# Side-chain swaps in a minibinder against 3-deoxy-manno-octulosonate cytidylyltransferase

The target, 3-deoxy-manno-octulosonate cytidylyltransferase, is a bacterial enzyme that activates the sugar Kdo for lipopolysaccharide synthesis. The site comprises a helix near its N-terminus, neighboring helical and loop segments, and a stretch near its C-terminus.

Target sequence: MNKIAIIIPSRLDAQRLPNKPLKLINNKEIILHVYDQAIKSKAGEVYVATPDEKIFDTVKNSGGNAIKTSDNHETGTDRIFEVFKKKLNSEPEIVINLQGDMPNIQPQAISDLVSYMQKKKCDIGTLASEFNSKTEINNPNVVKVAVKEKLLSNKFLNVFDFFRIDENSAYNLYHHIGIYAFTNKALIRYVSLKRSKLELERKLEQLRALENKMSIHVGYIKSSPLSVDTEEDLAEVKNLMEKNEKN

Starting minibinder, 68 residues: MSSEESEEIKAELEFILEILMRIIERLEAELQRLREEGGDGEEIKKVRAELRFLAKMYRIAHREVNQA

Predicted complex (target, then binder):
Amino acid sequence: MNKIAIIIPSRLDAQRLPNKPLKLINNKEIILHVYDQAIKSKAGEVYVATPDEKIFDTVKNSGGNAIKTSDNHETGTDRIFEVFKKKLNSEPEIVINLQGDMPNIQPQAISDLVSYMQKKKCDIGTLASEFNSKTEINNPNVVKVAVKEKLLSNKFLNVFDFFRIDENSAYNLYHHIGIYAFTNKALIRYVSLKRSKLELERKLEQLRALENKMSIHVGYIKSSPLSVDTEEDLAEVKNLMEKNEKN
Amino acid sequence: MSSEESEEIKAELEFILEILMRIIERLEAELQRLREEGGDGEEIKKVRAELRFLAKMYRIAHREVNQA
Repeated sequence: MNKIAIIIPSRLDAQRLPNKPLKLINNKEIILHVYDQAIKSKAGEVYVATPDEKIFDTVKNSGGNAIKTSDNHETGTDRIFEVFKKKLNSEPEIVINLQGDMPNIQPQAISDLVSYMQKKKCDIGTLASEFNSKTEINNPNVVKVAVKEKLLSNKFLNVFDFFRIDENSAYNLYHHIGIYAFTNKALIRYVSLKRSKLELERKLEQLRALENKMSIHVGYIKSSPLSVDTEEDLAEVKNLMEKNEKN
Repeated sequence: MSSEESEEIKAELEFILEILMRIIERLEAELQRLREEGGDGEEIKKVRAELRFLAKMYRIAHREVNQA
């Protein structure tokens, strides 16, 4: 049985923007914006995974699927795995980890990632775009994806490396997008691995996979969705989404 | 519930999802038009309330399709 689960890990504890998932854009919570983009993708079942009662109640009372998870998880991927194992009985063939801070992520980006995973057998898939500006290359909060050839809209390329800064080398670099697709076997293996050296040094969880010889492939999207991490980000996203300047 | 009845309910829910999405998309376009024209604040509030209601109905139907 070919089954897709899209799981959105969400927590209230955000250092730079307290209660972030419940902040409003267009009179709708950020977590519900992400939820609605996921269901519009038509790519699979959608769940919000959260330890927080306020997020759980918000999603459930708004007609969505919410799953209460442990508050002890170290990573969003461990939270995703709890839902996969306990709620979904390990049945989905593909599990999408969709970060809950991209309220304008395009539904097509989600469905394209699923399509890439179905066409090309690999452990882990993700997305990347061109940089929005030259300043992103030097911003350590913008993760770079390195590939050995040009990333084109019809390609799903093996990722060579992920890093934050100090790129002095020849590879093609792209703006990493915080969405991952796992095969069920890859998810099970990934969560069983210990945190790895470069993962800890660079604070990039996905390097655990590369350092343990798991494959990561990357697909192209035209532009990166906006991420809400700070009050300034929220103001910017509100201006764009409430005015609908990009159709 | 028989397997045939379950498939009929799923097909009905999928049809409801299609209808809801068409209405949602029409209202989203209307909201965009109102904002671009500097539209009436009361009309924007009405369209937002309708969208909120329809989005809730869509989420419920989508959840039920996947459970059917």

The binder has two helices. Helix 2 makes most of the initial contacts, facing the target helix that carries Asp36 and Ile39 and the target segment from Asn61 to Asn65, while helix 1 reaches target Asn26 and Lys40. All structures and changes in binding described here come from computation, not measurement. Swaps always refer to binder residues, and each mutant is built on and compared with the best design so far.

## The Asn26 loop and the Asp36 helix of the target

The first mutant, Arg35→Trp/Glu36→Gln/Arg63→Glu, is predicted to destabilize the complex severely. In the starting design, binder Arg35 hydrogen-bonds to target Asn26, binder Glu36 grazes target Asn247, and binder Arg63 hydrogen-bonds to the target's Gly63 backbone while resting against Asn65. The mutant cannot be placed reliably on the target, so its contacts are unknown. Glutamate cannot replace arginine as a hydrogen-bond donor, which may contribute, but no single swap can be blamed.

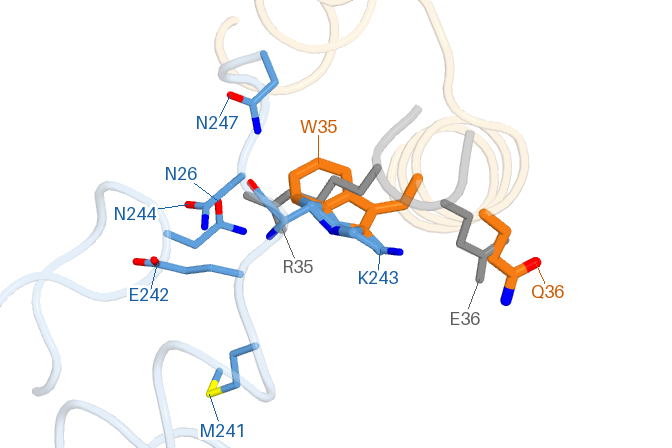
Arg35→Trp and Glu36→Gln, with old side chains in gray, new ones in orange, and target residues including Asn26, Glu242 and Asn247 in blue. The close-ups each come from a single predicted structure, whose polar contacts are dashed; a bond that most other predictions lack is treated as absent in the text.

Arg48→Gln is expected to enhance affinity and is carried forward. The arginine only brushes target Asn26, whereas the glutamine lies against target Asn27. One turn along the helix, binder Arg52 gains a hydrogen bond to the target's Asn27 backbone and a salt bridge with target Glu29. A shorter, neutral side chain may let this part of helix 2 settle against the loop.

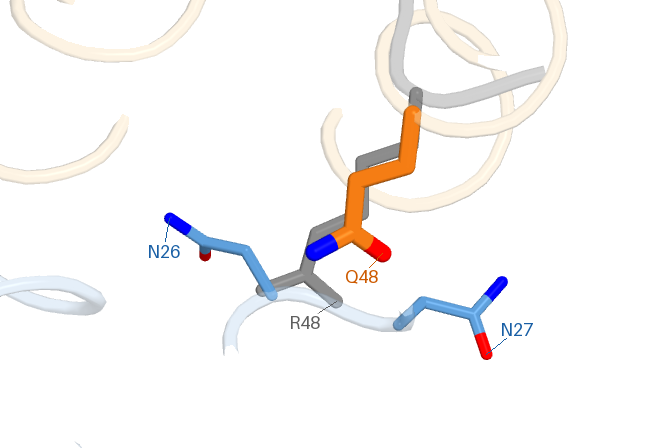
Arg48→Gln beside target Asn26 and Asn27.

With Arg59→Leu, computed binding goes down sharply. The arginine lies among target Leu32, Tyr35, Ile39, Gly63 and Gly64, forming a salt bridge with target Asp36 and a hydrogen bond to the target's Ser62 backbone. No dependable binding mode emerges for the mutant. Leucine can make neither polar interaction, which suggests that the charged tip is valuable despite the like charge of nearby target Lys28.

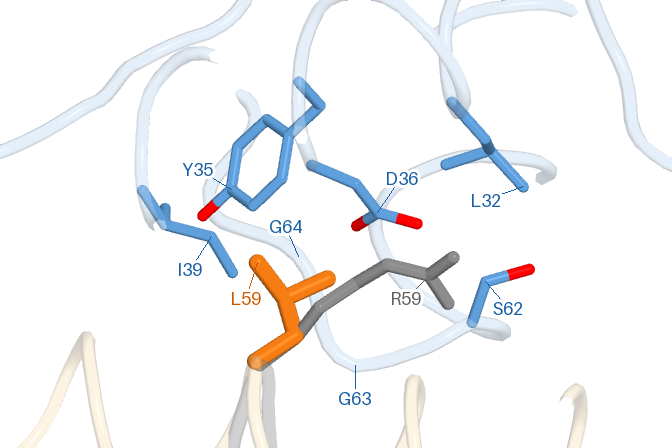
Arg59→Leu laid onto the earlier design's pose, among target residues including Tyr35, Asp36 and Ser62.

His62→Lys is computed to be highly unfavorable. The histidine rests against target Ile39, while the lysine mutant has no reliably predicted position on the target. That contact hardly explains so large an effect. One possibility is that a full positive charge is poorly tolerated near target Lys40 and Lys42.

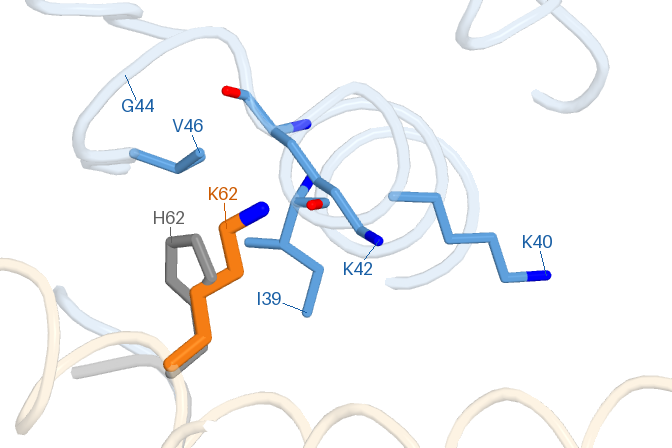
His62→Lys superimposed on the earlier design's pose, near target Ile39, Lys40 and Lys42.

## Around target Lys40

The modelled interface deteriorates with Met21→Leu/Ile60→Phe. Leucine keeps methionine's contact with target Lys40, but phenylalanine only skims target Gly63, against which isoleucine sits closely. Binder Gln32 also loses its contact with target Asn244. A rigid aromatic ring may fit poorly against the glycine backbone, although the effects of the two swaps cannot be separated.

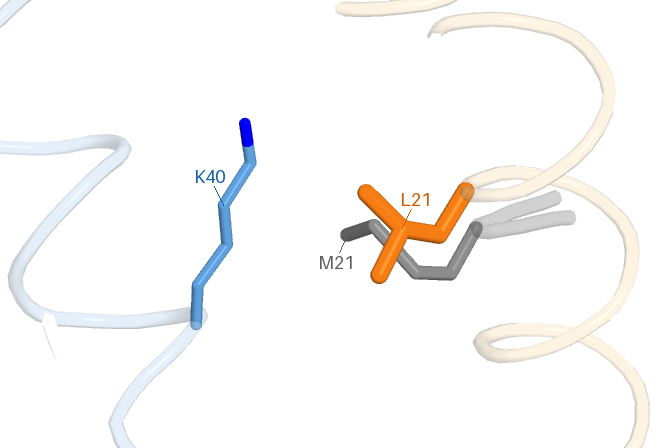
Met21→Leu next to target Lys40.

Ala55→Trp is predicted to stabilize the complex and joins the best design so far. Alanine scarcely reaches target Asp36, whereas tryptophan spreads across target Asp36, Ile39 and Lys40, while binder Arg59 gives up its own contact with Ile39. The broad indole ring probably covers helix surface that a methyl group leaves exposed, including the nonpolar stem of the lysine.

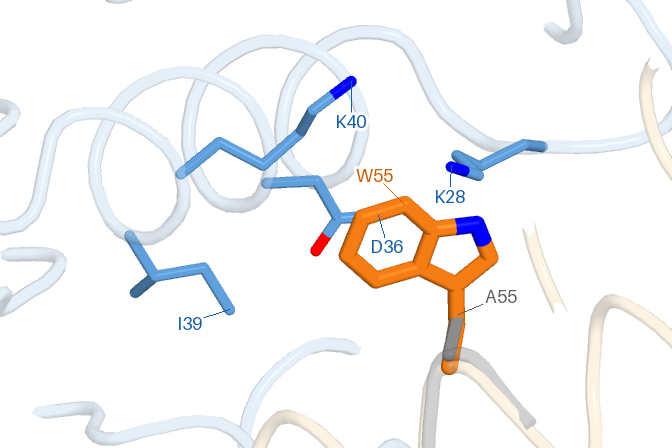
Ala55→Trp with target Lys28, Asp36, Ile39 and Lys40.

Met21→Ile/Arg52→Lys leaves computed binding essentially unchanged and is not retained. Isoleucine still meets target Lys40, but the new lysine loses the arginine's links to target Asn27 and Glu29. Meanwhile, binder Glu18 gains a salt bridge with target Lys42, and binder Arg59 gains contacts with target Ile39 and Ser62. These gains may offset the losses.

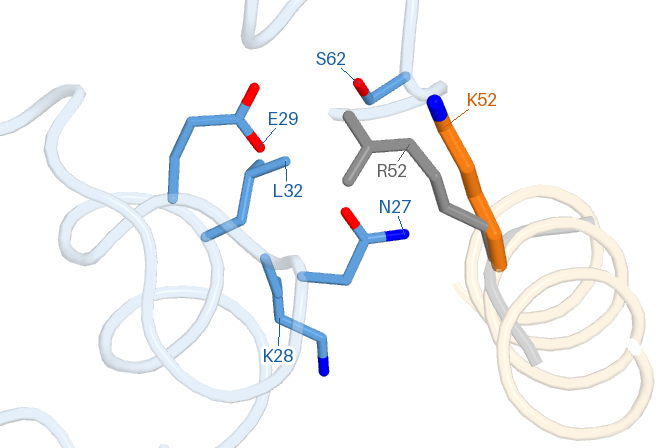
Arg52→Lys near target Asn27, Lys28 and Glu29.

## The binder's helix ends and the target's Gly63 loop

Ala68→Leu is computed to be neutral, and alanine stays. Neither side chain at the binder's C-terminus holds a lasting contact with the target. Elsewhere, binder Glu28 gains a salt bridge with target Lys40 and binder Gln32 loses its hold on target Asn244, with no evident net effect.

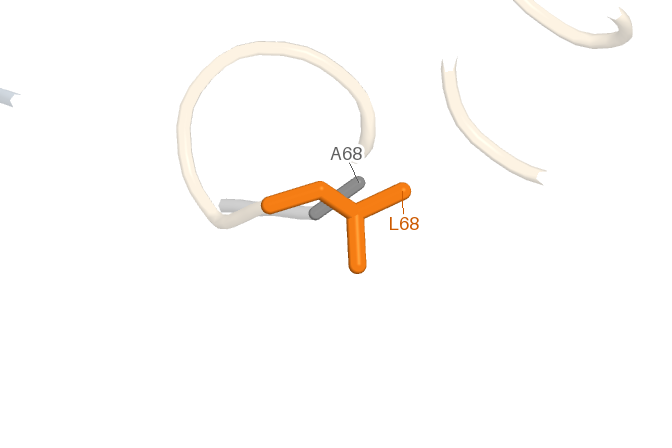
Ala68→Leu, with no target residue close enough to draw.

Computed binding goes up with Arg35→Gln/Ile60→Lys, and both swaps are kept. Glutamine preserves the arginine's hydrogen bonds to target Asn26 and the target's Glu242 backbone, so these evidently need no positive charge. Lysine stays against target Gly63 and restores a backbone-to-backbone hydrogen bond seen in the starting design. Binder Glu28 also pairs with target Lys40, and binder Gln48 hydrogen-bonds to target Asn26. Such scattered gains suggest a small adjustment in how the binder sits, which cannot be credited to either swap alone.

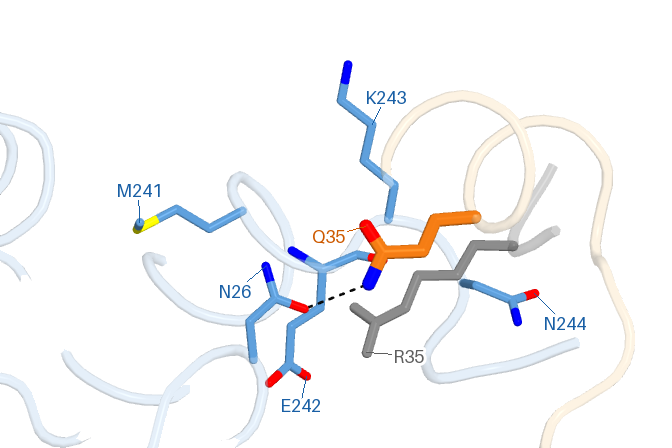
Arg35→Gln with target Asn26 and Met241 through Asn244.

Arg59→Gln is expected to reduce affinity greatly. Glutamine contacts target Tyr35, Ile39 and Gly63, but offers target Asp36 only a hydrogen bond in place of a salt bridge. It no longer reaches target Leu32, Ser62 or Gly64, and binder Lys60 loses its backbone bond to Gly63. A new hydrogen bond between binder Asn66 and target Glu45 does not compensate. Together with the leucine mutant, this implies that the position depends on arginine's combination of reach, charge and hydrogen bonding.

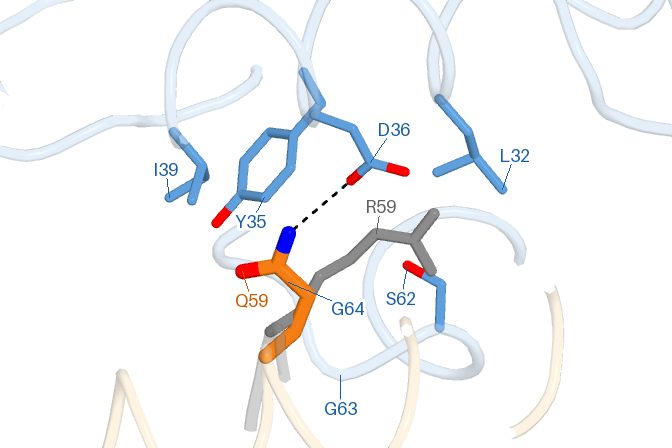
Arg59→Gln among target residues including Tyr35, Asp36, Ile39 and Gly63.

## Along helix 1 and the flanks of helix 2

Phe15→Gly makes no appreciable difference to predicted binding and is set aside. Neither residue engages the target steadily. Glycine generally weakens helices, so this result should not be read as evidence that folding is unaffected.

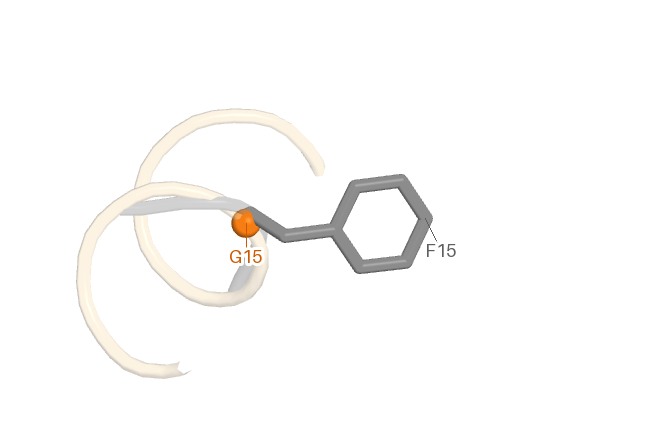
Phe15→Gly, with no target residue within drawing range.

With Glu36→Ser, the modelled interface is about as favorable as before, and glutamate remains. Both side chains merely graze target Lys243. Although glutamate and lysine carry opposite charges, so glancing an encounter apparently contributes little.

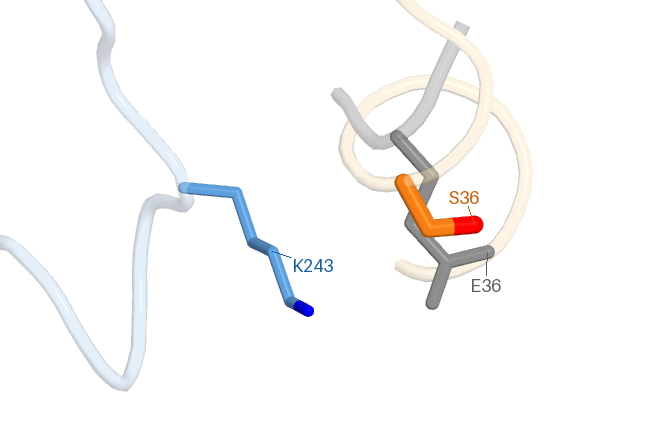
Glu36→Ser beside target Lys243.

Glu8→Ala/Lys45→Leu/Asn66→Tyr is expected to leave affinity much as it is and is not adopted. Binder positions 8 and 45 have no persistent target contact before or after, and tyrosine meets target Glu45 more loosely than asparagine does. Binder Gln67 gains contact with target Glu45 and a hydrogen bond to the target's Val46 backbone. At target Asn26, binder Leu31 gains a contact while binder Gln48 loses its hydrogen bond. The exchanges appear to balance.

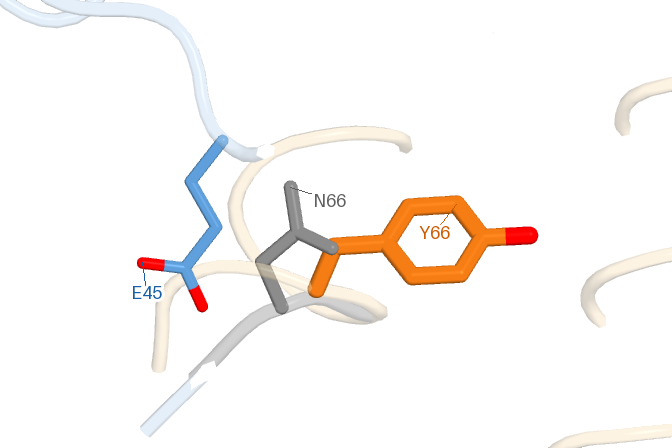
Asn66→Tyr next to target Glu45.

Ile23→Glu/His62→Asn/Val65→Trp is computed to be favorable and becomes the best design so far. Binder positions 23 and 65 make no lasting target contact in either form, and asparagine touches target Ile39 more lightly than histidine. The gain in contact lies elsewhere, between binder Arg63 and target Gly64, and does little to explain the result. Histidine is evidently dispensable in this combination, consistent with the idea that lysine's charge caused the earlier loss at position 62.

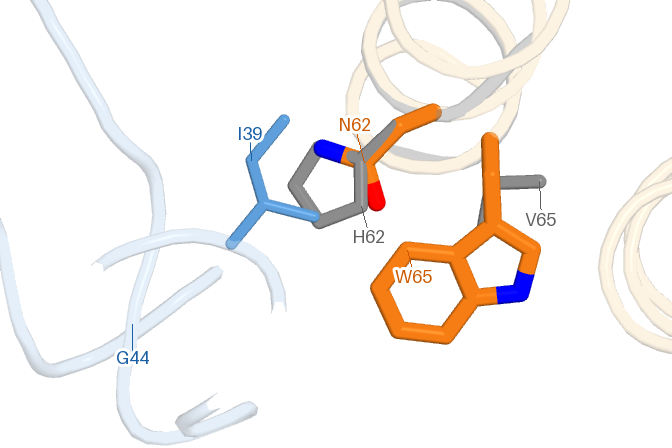
His62→Asn and Val65→Trp with target Ile39 and Gly44.

Ala49→Met is predicted neither to stabilize nor to destabilize the complex appreciably, so alanine is kept. Alanine has no steady partner on the target, and the longer methionine just reaches target Asn27, probably burying too little surface to matter.

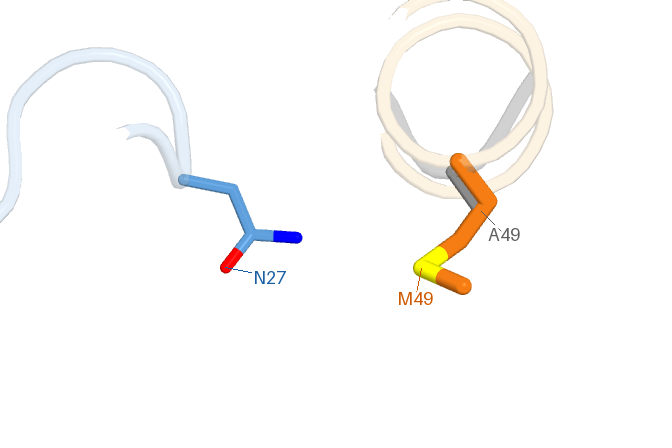
Ala49→Met near target Asn27.

## The interface as a whole

The best design overall carries Ile23→Glu/Arg35→Gln/Arg48→Gln/Ala55→Trp/Ile60→Lys/His62→Asn/Val65→Trp. Its computed binding is far better than that of the starting design, and its interface is predicted with confidence.

Final sequence: MSSEESEEIKAELEFILEILMREIERLEAELQRLQEEGGDGEEIKKVQAELRFLWKMYRKANREWNQA

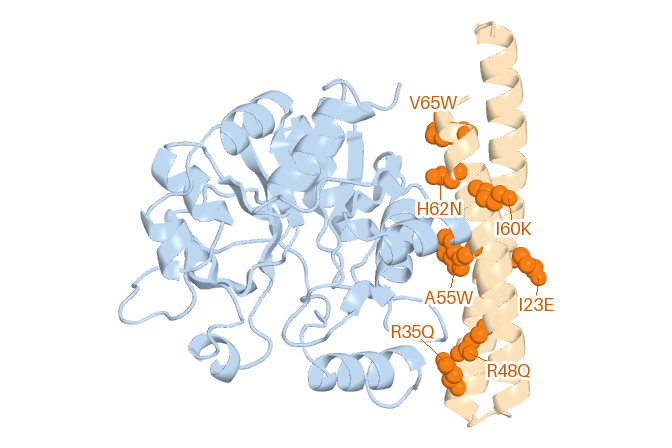
The final complex, with the target in pale blue, the binder in pale orange, and side chains that differ from the start as orange spheres.

The predictions favor an interface carried by binder helix 2 and anchored by Arg59, which joins target Asp36 to the target's Ser62 backbone. They also favor a broad aromatic side chain at binder position 55, covering target Asp36 and Lys40, and a neutral amide at position 48, against target Asn26 and Asn27. Each of these preferences rests on single swaps.

Around this center, binder Lys56, Lys60 and Arg63 hydrogen-bond to the target backbone at Asn61 and Gly63. Binder Tyr58 covers target Ile39, and binder Arg52 pairs with target Glu29, though that pairing seems replaceable. Helix 1 contributes a hydrogen-bonding side chain at position 35, together with nonpolar Met21 and acidic Glu28 beside target Lys40.

The predictions argue against leucine or glutamine at binder position 59 and against lysine at 62. They also disfavor Arg35→Trp/Glu36→Gln/Arg63→Glu and Met21→Leu/Ile60→Phe as combinations, and they show little to gain from single swaps that leave a side chain at or beyond the edge of the site.